Engineer: An arginine on a helix stands out at this site on the nitrogen fixation protein NifZ from Reinekea, where the rest of the surface is strands and loops. The binder is a nanobody.

The target sequence is: MNTVANQVPKFAYGDEVRVVKNIRNDGTYQSNIKGRLLARRGRTGFIRHAGYYQQDQIVYQVHFLDTNEIIGCREVELISAKEHWVNNDFEYGDKAVLTVALNLEGQRIASKNDTVTVLAVDRENDEICYRIQIGEHDIDVPARALTLPADETAGLG

The starting nanobody is: QVQLVESGGGLVQAGGSLRLSCAASGFTGSVWRMEWYRQAPGKEREGVASISSSGHGTRYADSVKGRFTISRDNAKNTVYLQMNSLKPEDTAVYYCNVQDLSPDGTLTNYWGQGTQVTVSA

How do they meet?

Analyst: Every structure and outcome here is predicted, and none is measured. Numbering runs sequentially along each chain, without an antibody scheme. That arginine is target R144, and the binder's L101 in CDR3 rests against it and target V100. Further along CDR3, the backbone pairs with target A101 and N103, while binder L107 lies against target L102, V141 and P142. In CDR1, R33 forms a salt bridge with target D140, and CDR2 serines hydrogen-bond to the target's acidic D126 and E127.

Engineer: The first trial is S30->Y, in CDR1. What happens?

Analyst: Predicted affinity is essentially unchanged, so the starting nanobody remains the working design. The serine only grazes target R144, whereas the tyrosine lies against it and hydrogen-bonds to target E127. Some packing appears elsewhere, but binder Q99 loses its hydrogen bond to the backbone of target D140. The gains and the loss may offset each other.

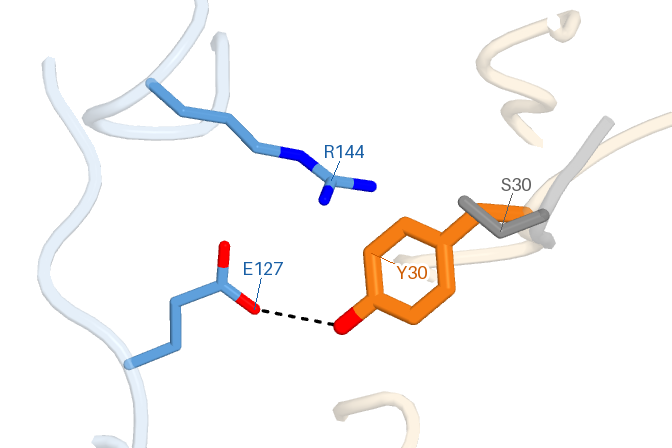
S30->Y is shown with the old side chain in gray, the new one in orange, and target E127 and R144 in blue. Each close-up shows one of several predicted models, with close polar atoms joined by dashes; the text counts only contacts that most of the models share.

Engineer: What about S30->Y + T108->S, which adds a CDR3 mutation?

Analyst: The pair outperforms the start in silico and becomes the working design. Binder Y30 again rests on target R144. The threonine at binder position 108 sits against target N103, which the smaller serine hardly reaches. Since S30->Y alone is neutral, T108->S appears to make the difference, at least alongside Y30. The contacts do not explain why losing that methyl group helps.

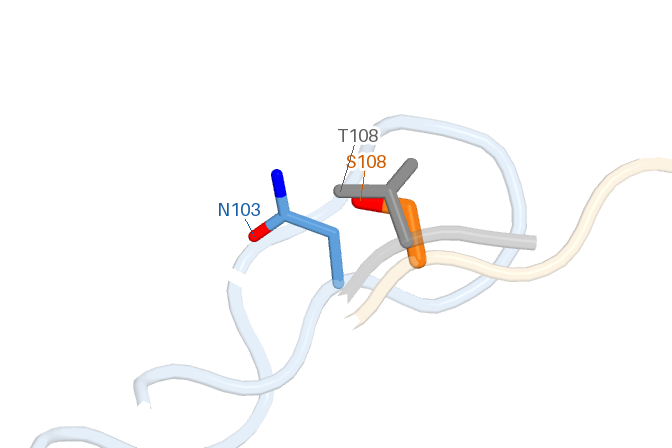
T108->S is shown beside target N103.

Engineer: How does L107->Y in CDR3 fare?

Analyst: Predicted affinity falls sharply, and the leucine stays. It meets the nonpolar patch of target L102, V141 and P142 while its backbone bonds to the target strand. The tyrosine variant cannot be placed reliably, so there are no new contacts to read. One possibility is that it pushes a hydroxyl into a greasy spot with no hydrogen-bond partner.

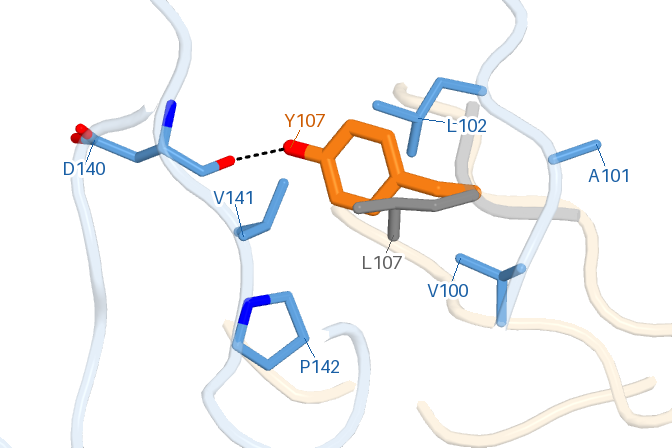
L107->Y is shown with target V100, A101, L102, D140, V141 and P142.

Engineer: And G105->Y, in the same loop?

Analyst: It underperforms the working design in silico and is dropped. The backbone hydrogen bond to target A101 survives, and the ring adds contact with target V100, so the contacts do not account for the decline. Glycine allows backbone angles that are costly for other residues, and the loop may rely on that freedom.

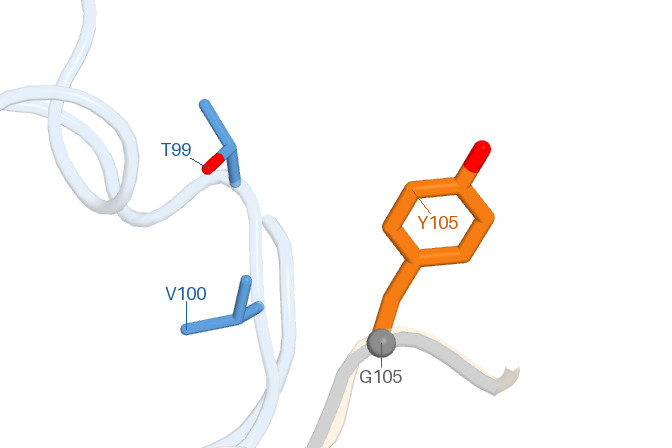
G105->Y is shown near target T99 and V100.

Engineer: What does L107->F do?

Analyst: Predicted affinity rises, and F107 joins the working design. Like the leucine, it bonds through its backbone to target A101 and N103 and nestles against target L102, V141 and P142. Elsewhere, binder W32 and S53 gain hydrogen bonds to target E127, and binder E35 no longer sits close to the like-charged target D140. The ring probably fills the nonpolar patch more fully. Phenylalanine is tyrosine without the hydroxyl, which points to that group as the earlier problem.

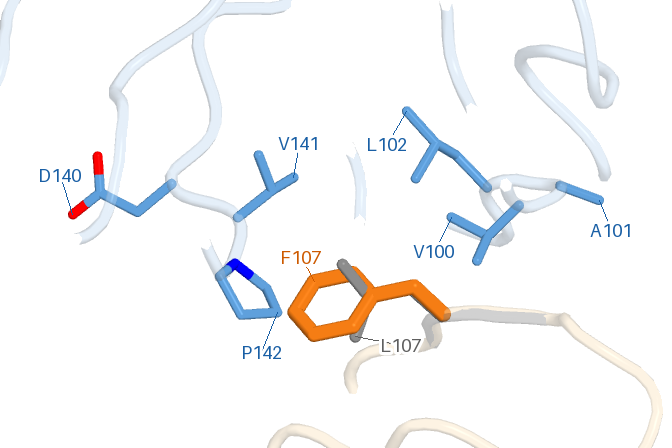
L107->F is shown among target V100, A101, L102, D140, V141 and P142.

Engineer: And F107->W at that position?

Analyst: It underperforms by a wide margin in silico, so F107 is kept. Tryptophan retains the backbone bonds and still meets target L102 and P142, but loses target V141. Nearby, binder N109 gives up its backbone bond with target N103 and its contact with target L104. The double ring seems too bulky to seat properly, and may displace the neighbouring stretch of CDR3.

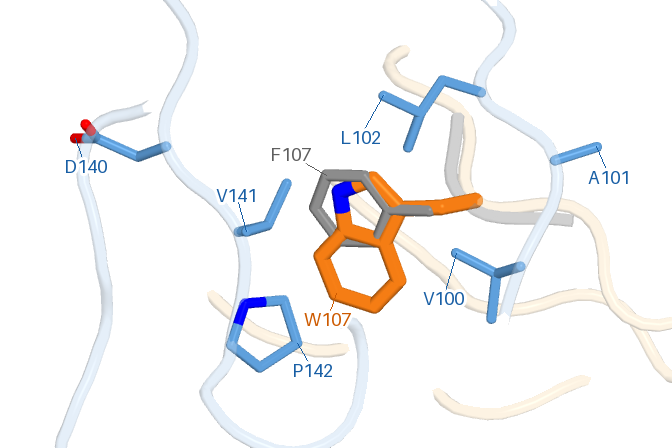
F107->W is shown against target V100, A101, L102, D140, V141 and P142.

Engineer: Over in CDR2, what comes of S53->Y + S54->R?

Analyst: Predicted affinity falls steeply, and neither mutation is kept. In the working design, S53 hydrogen-bonds to target E127 and S54 lies at the edge of target D126. The variant has no dependable modelled arrangement. An arginine might seem suited to an acidic loop, but these large side chains may crowd it. The trial cannot separate their effects.

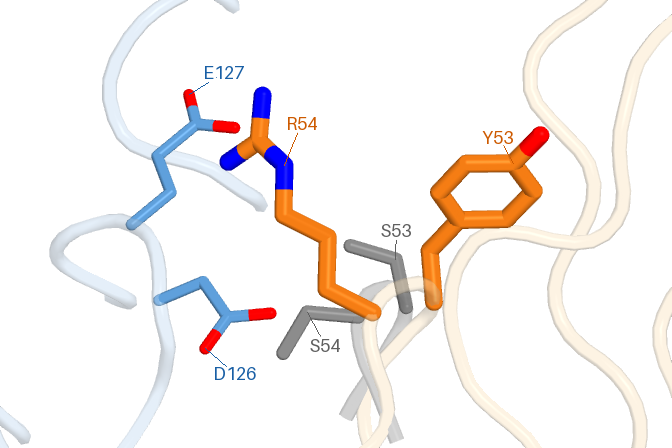
S53->Y + S54->R is shown by target D126 and E127.

Engineer: What is the result of L101->I in CDR3?

Analyst: It outperforms the working design in silico and is carried forward. Isoleucine touches the same target residues as leucine, V100 and R144. Meanwhile, binder N109 trades its backbone bond with target N103 for a hydrogen bond to target E105. Branching closer to the backbone may steady the loop or fit this surface more snugly, though that is an inference.

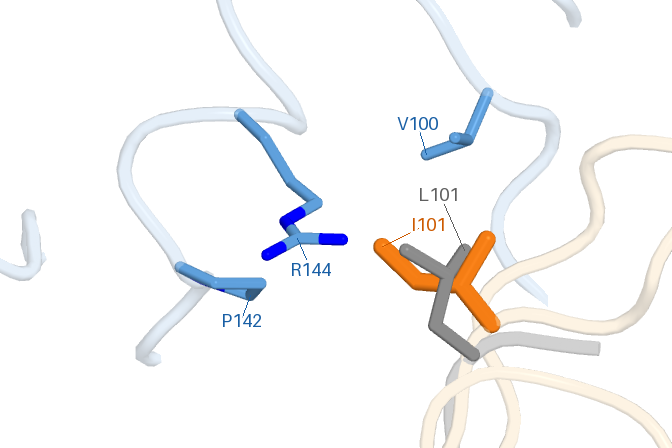
L101->I is shown with target V100, P142 and R144.

Engineer: How about I101->Y + S108->L, both in CDR3?

Analyst: There is a large fall in predicted affinity, and the working design stands. Beforehand, I101 sits against target V100 and R144, and S108 only brushes target N103. Afterwards, no trustworthy placement emerges. The tyrosine could be too large for its spot, or the leucine could crowd the paired strands, and either could be responsible.

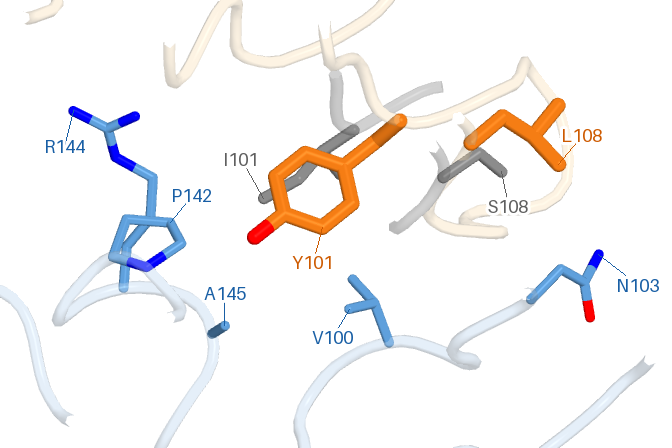
I101->Y + S108->L is shown with target V100, N103, P142, R144 and A145.

Engineer: What happens with Y30->M + S54->R, across CDR1 and CDR2?

Analyst: This pair underperforms in silico and is set aside. Methionine keeps little of the tyrosine's contact with target R144. Arginine loses the serine's hydrogen bond to target D126 and merely skims that loop, forming no salt bridge there. Binder D100 gains a salt bridge with target R144, but binder R59 loses its own with target D122. Both mutated positions lose contact, so neither can be singled out.

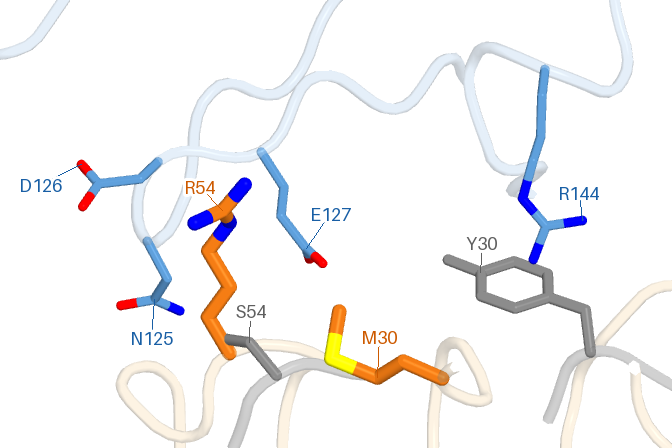
Y30->M + S54->R is shown with target N125, D126, E127 and R144.

Engineer: And S52->Y in CDR2?

Analyst: Predicted affinity holds about level, so S52 stays. The serine hydrogen-bonds to target D126 and touches target E127, while the tyrosine instead leans on target N125 and C129. Target E127 also loses a hydrogen bond from binder S53 and gains one from binder Y30. It looks like an even exchange of polar contact for packing.

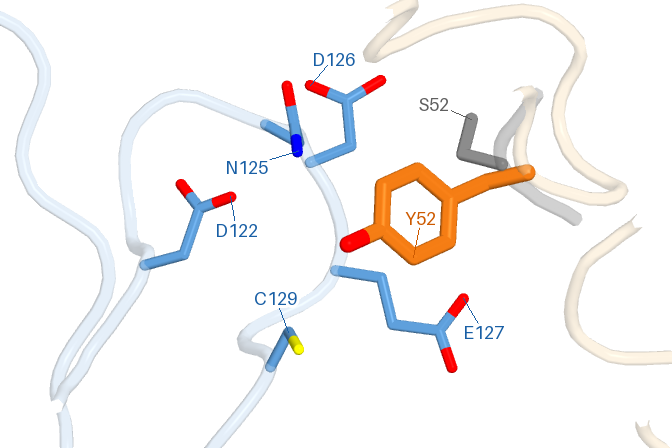
S52->Y is shown near target D122, N125, D126, E127 and C129.

Engineer: What does I101->S give?

Analyst: It underperforms heavily in silico, and I101 remains. The isoleucine covers target V100 and R144, whereas the serine variant finds no convincing position on the target. Serine is small and polar, so it probably cannot supply that packing. Because this mutation comes alone, it shows that the prediction depends strongly on this side chain.

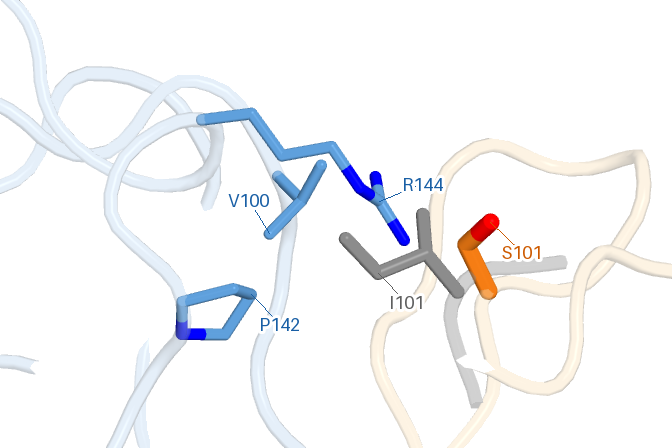
I101->S is shown beside target V100, P142 and R144.

Engineer: How does S52->H + I101->Y compare?

Analyst: Predicted affinity falls far below that of the working design, which is unchanged. The mutations replace the serine that bonds to target D126 and the isoleucine on target V100 and R144, and the resulting complex is too uncertain to interpret. Both pairs containing I101->Y fare very poorly, which casts suspicion on that tyrosine, but neither isolates it.

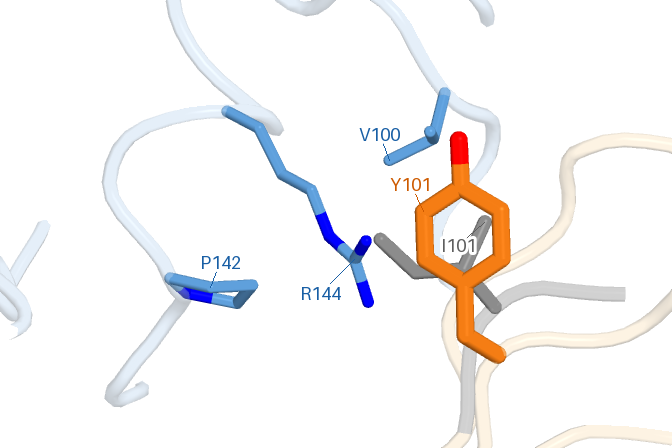
I101->Y is shown with target V100, P142 and R144.

Engineer: What about F107->E?

Analyst: The variant underperforms severely in silico and is discarded. Phenylalanine covers target L102, V141 and P142, while the glutamate variant has no reliable binding geometry. Burying a carboxylate there would mean stripping away its water, and nearby target D140 may repel it too.

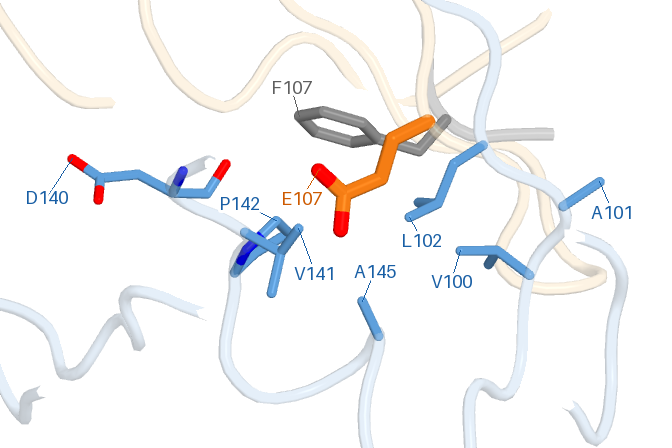
F107->E is laid onto the earlier design's pose, with target V100, A101, L102, D140, V141, P142 and A145.

Engineer: And F107->D?

Analyst: Predicted affinity again falls a long way, so F107 stays. No credible arrangement replaces the ring's contacts with the nonpolar patch. Aspartate carries the same charge as glutamate on a shorter side chain, so it likely pays a similar penalty and fills even less space.

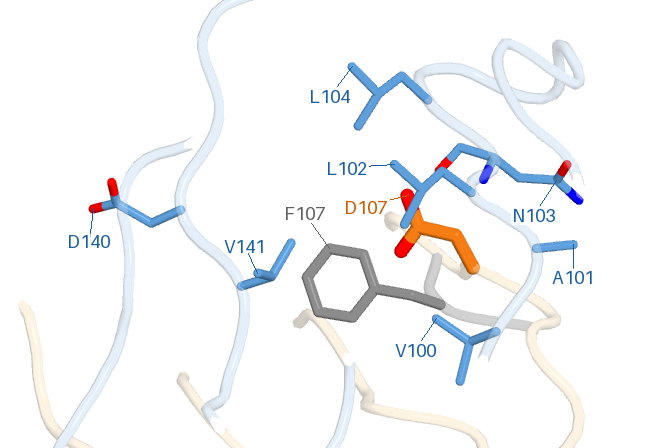
F107->D is laid onto the earlier design's pose, with target V100, A101, L102, N103, L104, D140 and V141.

Engineer: Which design is best overall?

Analyst: The one carrying S30->Y + L101->I + L107->F + T108->S. It far outperforms the start in silico, and its interface is predicted with moderate confidence.

Its sequence is: QVQLVESGGGLVQAGGSLRLSCAASGFTGYVWRMEWYRQAPGKEREGVASISSSGHGTRYADSVKGRFTISRDNAKNTVYLQMNSLKPEDTAVYYCNVQDISPDGTFSNYWGQGTQVTVSA

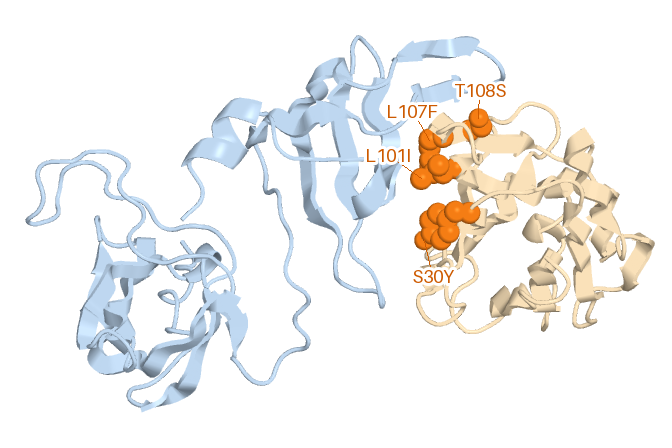
The whole final complex is shown with the target in pale blue, the binder in pale orange, and side chains that differ from the start as orange spheres.

Engineer: So what does this target want from a binder?

Analyst: The predictions favor a CDR3 that pairs its backbone with target A101 and N103 and presents well-sized nonpolar side chains. At binder position 107, phenylalanine suits target L102, V141 and P142 best, with leucine behind it. At binder position 101, isoleucine is preferred against target V100 and R144. In the same loop, glycine does better than tyrosine at 105, and serine better than threonine at 108, at least with binder Y30 present.

Around that core, the modelled interface meets the target's acids with binder R33 on target D140, binder R59 on target D122 and E124, and small CDR2 serines on target D126 and E127. Binder position 52 tolerates tyrosine without gain. The predictions argue against tyrosine, tryptophan or an acid at binder position 107, and against serine at 101. Tyrosine at 101 and bulky residues at 53 and 54 also look risky, though that evidence comes only from paired mutations.